# Side-chain replacements in a minibinder against an anti-sigma factor antagonist

Our target is a bacterial anti-sigma factor antagonist: MRTREHSDQGVQVLAIDGEIDLACSPDLRTLLHAYAKKKSPALLLDFQGVTYVDSSGLATLIEYVRLAQPFGGKFGLAHVSERVRTIFDLVRLSEFFPIYPTLAEARAALLAAPGV

We start from this 94-residue minibinder: SDDDRDEDKLFFVMRYSPAELERLRRAVLGRIKDPRARRRADRRIRELAAKIAEQKREFRAKGFGQGSNPFENGEAREILARLDRYFDELLRFL

Structure prediction before any mutation:
Amino acid sequence: MRTREHSDQGVQVLAIDGEIDLACSPDLRTLLHAYAKKKSPALLLDFQGVTYVDSSGLATLIEYVRLAQPFGGKFGLAHVSERVRTIFDLVRLSEFFPIYPTLAEARAALLAAPGV
Amino acid sequence: SDDDRDEDKLFFVMRYSPAELERLRRAVLGRIKDPRARRRADRRIRELAAKIAEQKREFRAKGFGQGSNPFENGEAREILARLDRYFDELLRFL
Repeated sequence: MRTREHSDQGVQVLAIDGEIDLACSPDLRTLLHAYAKKKSPALLLDFQGVTYVDSSGLATLIEYVRLAQPFGGKFGLAHVSERVRTIFDLVRLSEFFPIYPTLAEARAALLAAPGV
Repeated sequence: SDDDRDEDKLFFVMRYSPAELERLRRAVLGRIKDPRARRRADRRIRELAAKIAEQKREFRAKGFGQGSNPFENGEAREILARLDRYFDELLRFL
């Protein structure tokens, strides 16, 4: 698993390449905990390069939703492959956070913010 | 915490439905052109689904997850570890 970070219009973006599995989940978890510690108002994971996610990866994603709840941090994924989407559909992952077709749509949604 | 992550993995395994598994099975088999490989995948997917169902029945029959933390019980942890391995193997067919 490799990652690249950048901010775009107040949205923290983390691009992930490779598999998110038990071997890589501790590294991803460390990054997500850092974003939660900084109280990042909006976190977007770019899944374009993600080829697989196992149960450890799924749990790591849900953990961030819980970590962000106290400060109202927004969280979403974009550009999920058909293979990974099938995994997400099996476990109904969209019930926990939004999944967007594109980065542009995700950024627009996260910037629009419920805020209220 | 690591306990919360284990609970989240259990939550995912326990919530998948037979209808969603059947949809997954059809999708996987539709991508496999070799009839022999397709039959092997189909057989293994059905075997994994049966193993998961058996472990879920055992977990429920023993009352695990009913108000107490199952990750503090050694037998419950072993069942959850088996569910985790079967579920992850199932996901690899995708």

None of these binders has been made or tested, so every structure and binding effect is a prediction.

## Trial 1: L91->Y and L94->E

Our template, the best design so far, is at first the starting binder. Its L91, on helix 4, rests against target Y52, D54 and I87, and its terminal L94 against target T86 and I87. If L91->Y and L94->E are made, binding is predicted to be poorer.

The variant cannot be placed reliably on the target. A larger ring or a new charge may suit this patch badly, but we cannot say which.

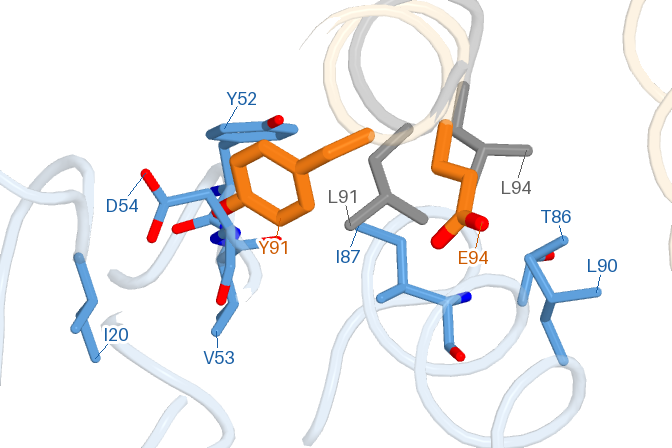
L91->Y and L94->E, overlaid on the template's pose near target Y52, T86 and I87, with old side chains gray, new ones orange and target residues blue. Here and below, any dashes link polar atoms that lie close in one sampled model; the discussion ignores those that don't recur across predictions.

## Trial 2: R5->S and L91->N

We return to the binder's L91 and also change R5, on helix 1, which lies against target R29 and hydrogen-bonds to target T60. Together, R5->S and L91->N likely disfavor complex formation by a wide margin.

Again we have no dependable structure. Polar asparagine may be a poor partner for target I87, though this pair does not isolate it.

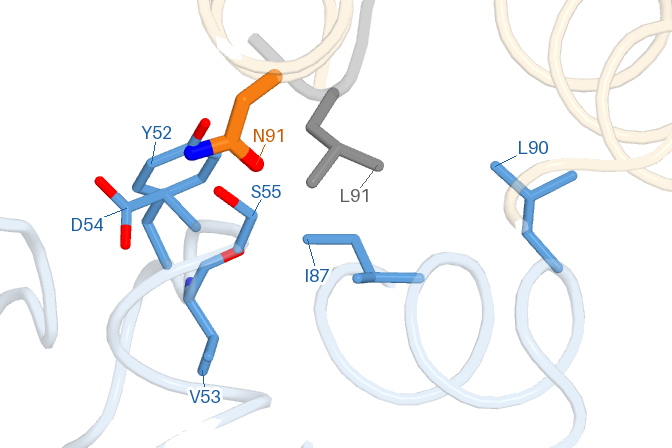
L91->N, overlaid on the template's pose near target Y52, D54 and I87.

## Trial 3: S1->E

The binder's first residue only grazes target R29 and E63. If the binder is given S1->E, it is expected to bind much as before.

The glutamate finds no lasting partner, which suggests that this tip contributes little. We keep the template.

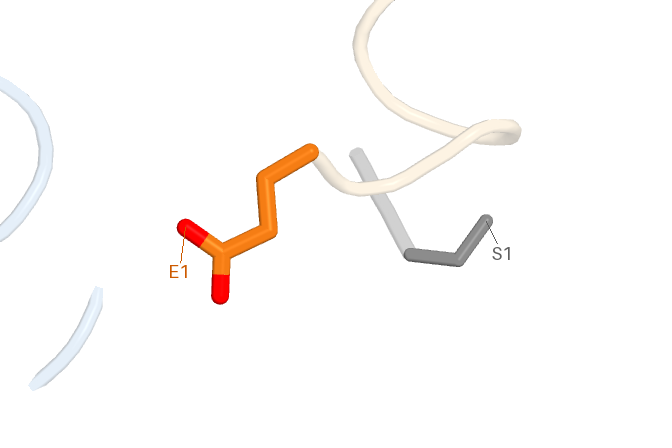
S1->E, with the old binder laid onto the new pose and no target residue near enough to draw.

## Trial 4: R5->G

Now take the binder's R5 alone, with its hydrogen bond to target T60 and its positive neighbor, target R29. If R5->G is made, binding is predicted to be comparable.

Glycine gives up those contacts. Perhaps their benefit is small, or is offset by repulsion between the arginines. The template retains R5.

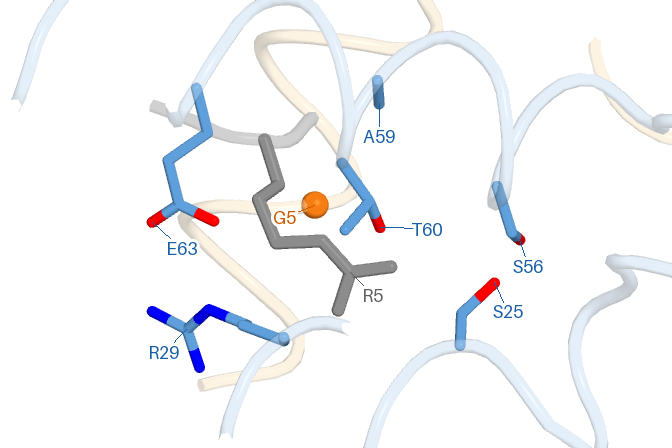
R5->G opposite target R29, T60 and E63.

## Trial 5: E20->Y

On helix 2, the binder's E20 leans on target L90. The replacement E20->Y likely disfavors complex formation.

The modelled arrangement is too uncertain for contacts to explain this. A rigid ring may be harder to accommodate here than a flexible chain.

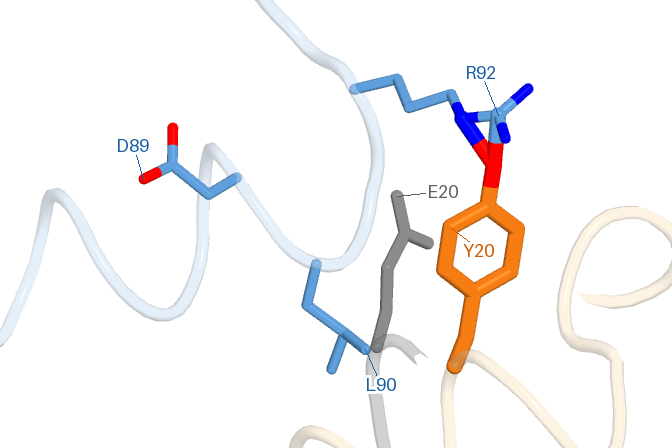
E20->Y near target D89, L90 and R92.

## Trial 6: E20->V and D88->F

Here we change E20 along with the binder's D88, on helix 4. That aspartate sits beside target D54 and hydrogen-bonds to both the side chain and the backbone of target S55. Given E20->V and D88->F, the binder is predicted to bind worse.

No trustworthy pose emerges. Phenylalanine cannot supply aspartate's side-chain hydrogen bonds, which is a plausible cost, but valine may contribute too.

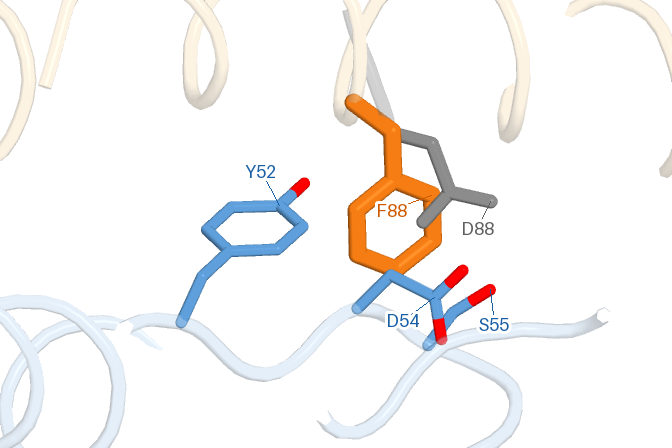
D88->F, overlaid on the template's pose beside target Y52, D54 and S55.

## Trial 7: F12->I

Back on helix 1, the binder's F12 meets a hydrophobic cluster of target L58, I62, V91 and L93. If F12->I is made, binding is expected to be better.

Isoleucine touches target L58 and V91, while binder L21 now reaches target L90. Notice that touching more residues need not mean fitting better: a smaller aliphatic side chain may let the helix settle more comfortably. We carry F12->I forward.

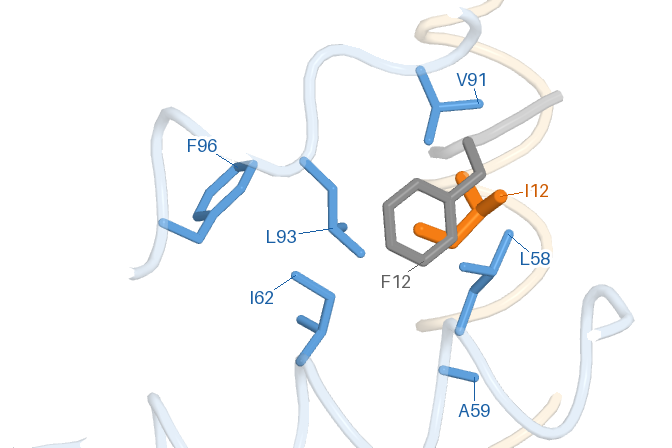
F12->I among target L58, I62, V91 and L93.

## Trial 8: F11->Y

Next door, the binder's F11 lies against target F96. F11->Y likely leaves complex formation about unchanged.

Tyrosine keeps that contact, so the ring seems to do the same job with or without a hydroxyl. The template keeps F11.

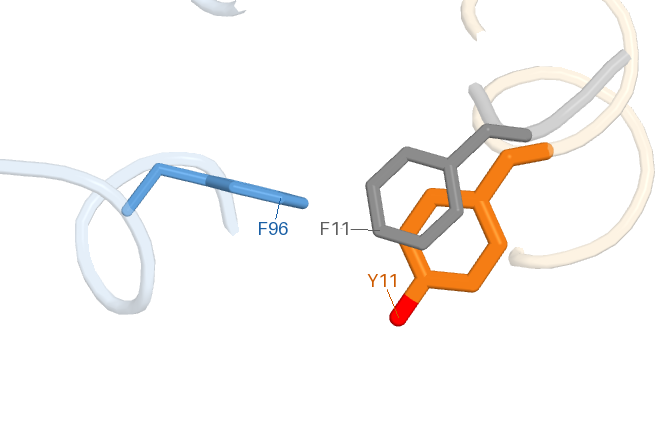
F11->Y beside target F96.

## Trial 9: F87->Y and L94->K

The binder's F87, on helix 4, nestles among target S55, L58, L90 and V91, while its L94 covers target T86 and I87. If the binder is given F87->Y and L94->K, it is predicted to bind far worse.

We get no reliable view of the new contacts. Both replacements bring polar groups to largely nonpolar surfaces, where shedding water could be costly, and either may be responsible.

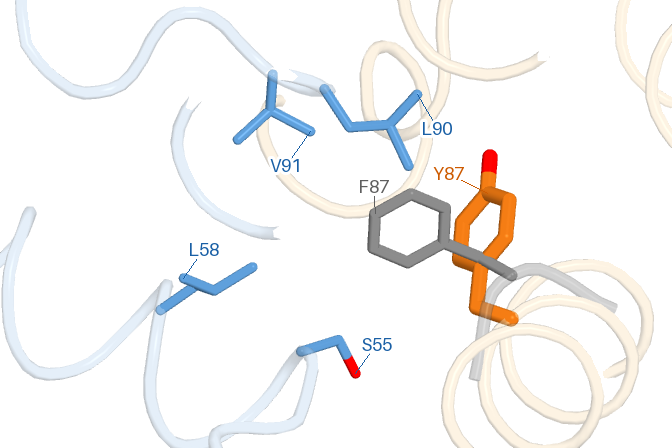
F87->Y, overlaid on the template's pose among target S55, L58, L90 and V91.

## Trial 10: R15->P and L94->F

This time we pair L94 with the binder's R15, at the end of helix 1. The arginine forms a salt bridge with target E95 and hydrogen bonds with target V91 and R92. If R15->P and L94->F are made, binding is expected to be much poorer.

The complex has no well-defined pose. Proline removes the charged side chain and can distort a helix, so it is a reasonable suspect, but we cannot clear the phenylalanine.

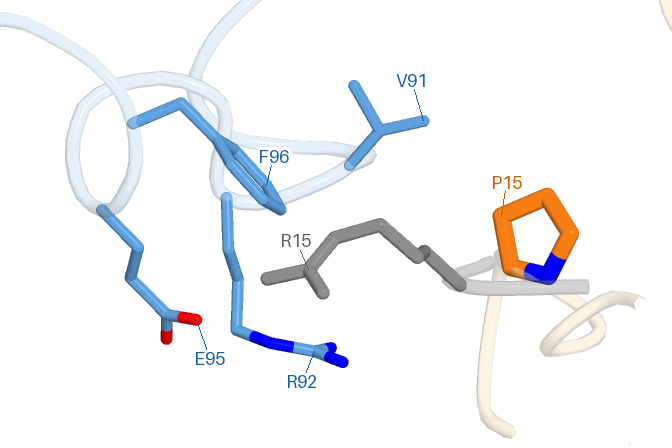
R15->P, overlaid on the template's pose near target V91, R92, E95 and F96.

## Trial 11: Y16->L

In the loop after helix 1, the binder's Y16 touches target L90. Y16->L likely favors complex formation.

Leucine keeps the same partner, and the surroundings shift: binder E20 gains contact with target L90, while binder L21 and F87 lose it. A compact nonpolar side chain may fit this spot more easily. Y16->L joins the template.

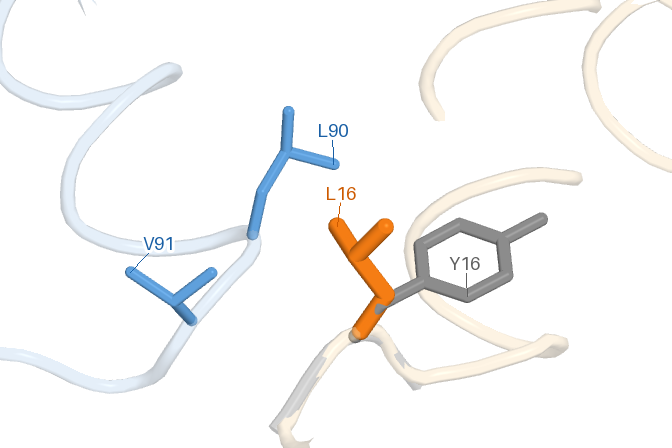
Y16->L beside target L90 and V91.

## Trial 12: R5->D and I12->F

In this template, R5 lies by target R29 and hydrogen-bonds to target S56 and T60, while I12 touches target L58, A59 and V91. Given R5->D and I12->F, the binder is expected to bind far worse.

Aspartate forms a salt bridge with target R29 but approaches negative target E63. Phenylalanine regains its old partners, and binder R15 loses its hydrogen bonds to target V91 and R92. The ring may displace helix 1, consistent with trial 7, though the new charge could also hurt.

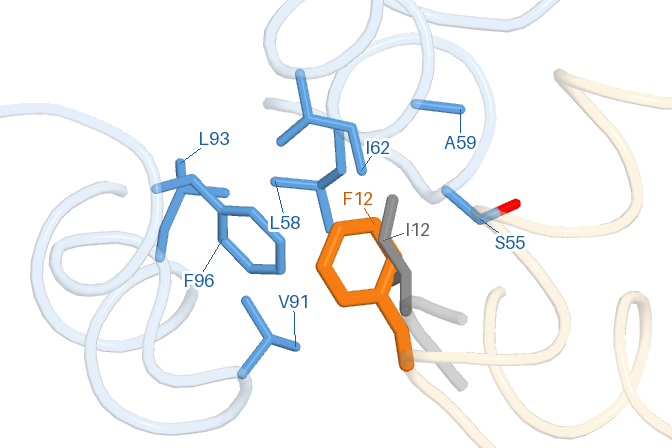
I12->F among target L58, I62, V91 and L93.

## Trial 13: L91->G

Now we remove the side chain of binder L91, which lies against target Y52, D54 and I87. If L91->G is made, binding is predicted to be poorer.

Glycine only brushes the target, and binder D88 loses its hydrogen bond to the backbone of target S55. Leucine probably fills space and steadies its neighbors, whereas glycine may loosen the helix.

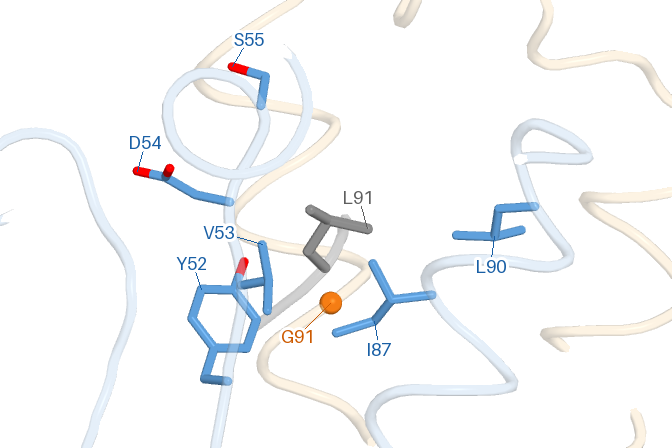
L91->G opposite target Y52, D54 and I87.

## Trial 14: E20->I and D88->Q

Recall that binder E20 touches target L90, and binder D88 hydrogen-bonds to target S55. Combining E20->I with D88->Q likely disfavors complex formation.

Isoleucine still touches target L90, but glutamine bonds to target Y52 and D54, leaving S55. Binder R92 also loses its contacts with target E19 and Y52. The disturbed polar network is a plausible cause, although neither replacement is tried alone.

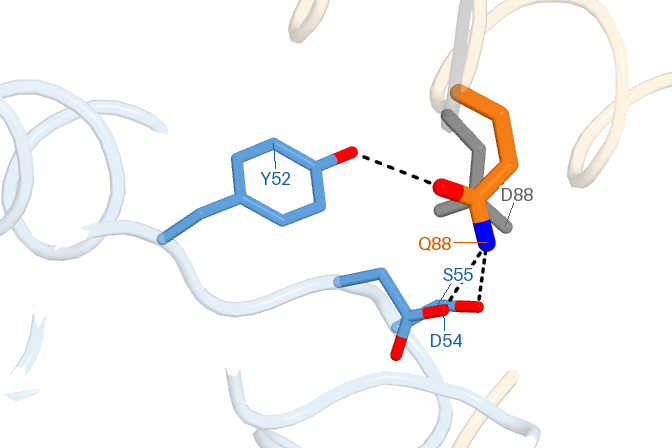
D88->Q beside target Y52, D54 and S55.

## Trial 15: L94->Q

Here the binder's L94, resting on target T86 and I87, changes by itself. If the binder is given L94->Q, it is predicted to bind worse.

Glutamine reaches both residues, and its backbone hydrogen-bonds to target R83, but elsewhere binder I12 loses contact with target L58. We can infer that a nonpolar side chain here matters more than the added bond.

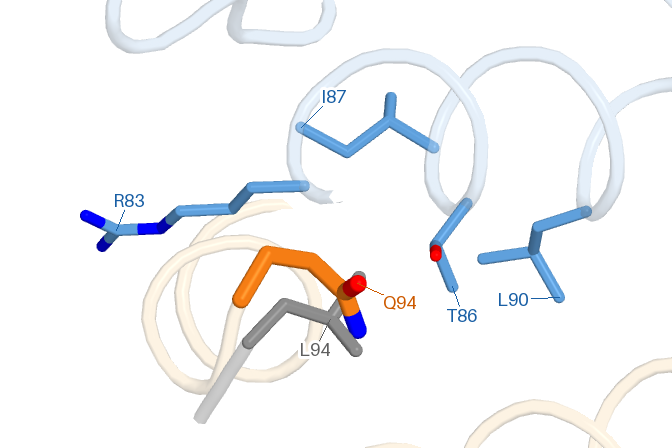
L94->Q near target R83, T86 and I87.

## Trial 16: L21->A and A27->I

Both positions are on the binder's helix 2: L21 skims target L90, and A27 has no regular partner. If L21->A and A27->I are made, binding is expected to be better.

Alanine makes no lasting contact, isoleucine just grazes target T86, and binder D88 adds packing against target S55. These small changes do not really explain the gain, and we cannot divide the credit. Both replacements enter the template.

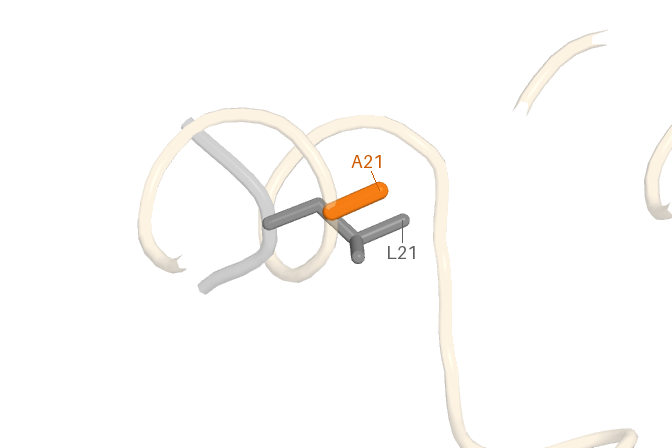
L21->A, with no target residue close enough to draw.

## Trial 17: R92->M

On helix 4, the binder's R92 lies against target Y52 and forms a salt bridge with target E19, close to positive target R83. R92->M likely has little effect on complex formation.

Methionine preserves the contact with target Y52. Losing an attraction and a repulsion together may roughly cancel out. The template keeps its arginine.

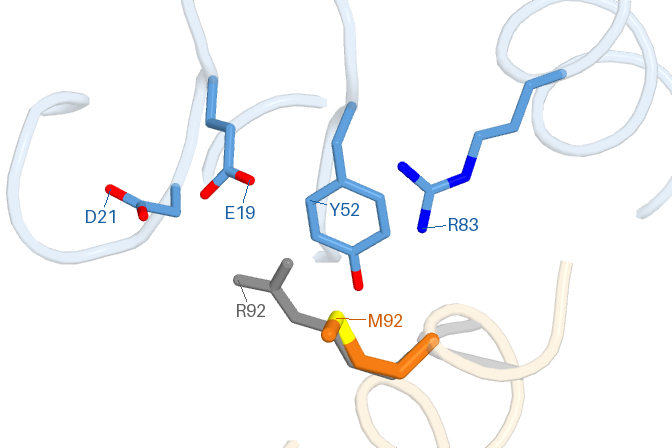
R92->M near target E19, Y52 and R83.

## Trial 18: R5->L

The binder's R5 still sits against target R29 and hydrogen-bonds to target T60. Given R5->L, the binder is expected to bind about as well.

Leucine rests on target R29 and A59. As with glycine, the hydrogen bond appears dispensable. We leave the template alone.

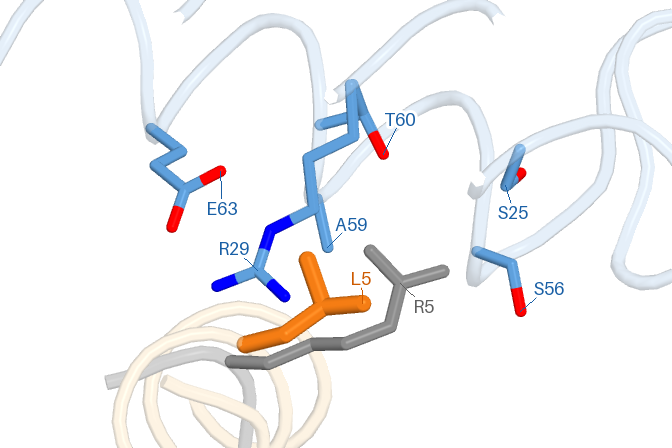
R5->L opposite target R29, A59 and T60.

## Trial 19: I12->V and E20->Q

Binder I12 contacts target L58, and binder E20 contacts target L90. If I12->V and E20->Q are made, binding is predicted to be comparable.

Valine touches target L58 and A59, and glutamine stays on target L90. Each resembles the residue it replaces, which probably preserves the fit. Neither is carried forward.

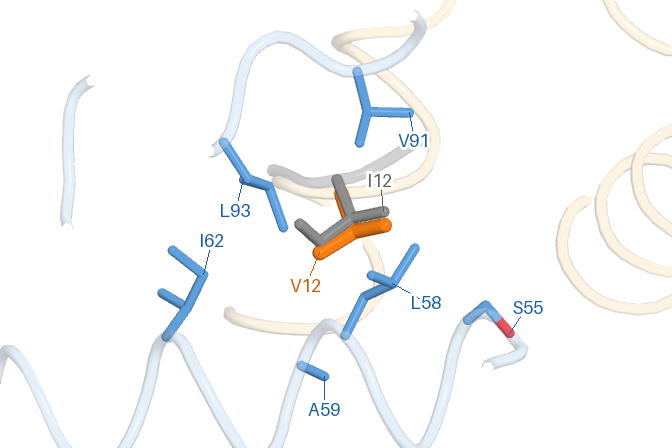
I12->V among target L58, A59 and V91.

## What this target wants from a binder

The best design carries F12->I, Y16->L, L21->A and A27->I. Its interface is modelled with confidence, and it is predicted to bind far better than the start.

Here is its sequence: SDDDRDEDKLFIVMRLSPAEAERLRRIVLGRIKDPRARRRADRRIRELAAKIAEQKREFRAKGFGQGSNPFENGEAREILARLDRYFDELLRFL

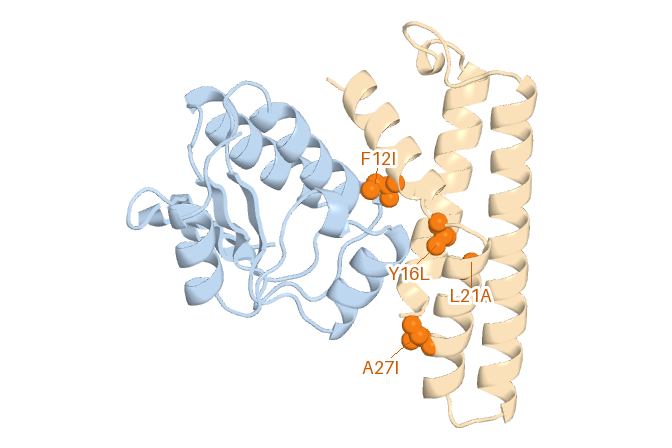
The whole final complex, with the target pale blue, the binder pale orange and side chains that differ from the start as orange spheres.

The predictions favor aliphatic side chains against the target's hydrophobic surface. On the binder, that means isoleucine, or probably valine, at 12 against target L58, leucine at 16 near target L90, and leucines at 91 and 94 against target I87. They also favor binder A21 and I27 together, for reasons that remain unclear.

The binder's F87, D88 and R15 look worth keeping, though the evidence comes from paired replacements. They supply, respectively, a nonpolar ring for target L58 and V91, a short hydrogen-bond acceptor for target S55, and a positive charge for target E95. There is more freedom at binder positions 1, 5 and 92, and either phenylalanine or tyrosine serves at 11.

What should we avoid? The predictions argue against aromatic rings at binder positions 12, 16 and 20, against stripping the side chain from 91, and against a polar side chain at 94. They also caution against trading a good nonpolar fit for an extra hydrogen bond or salt bridge.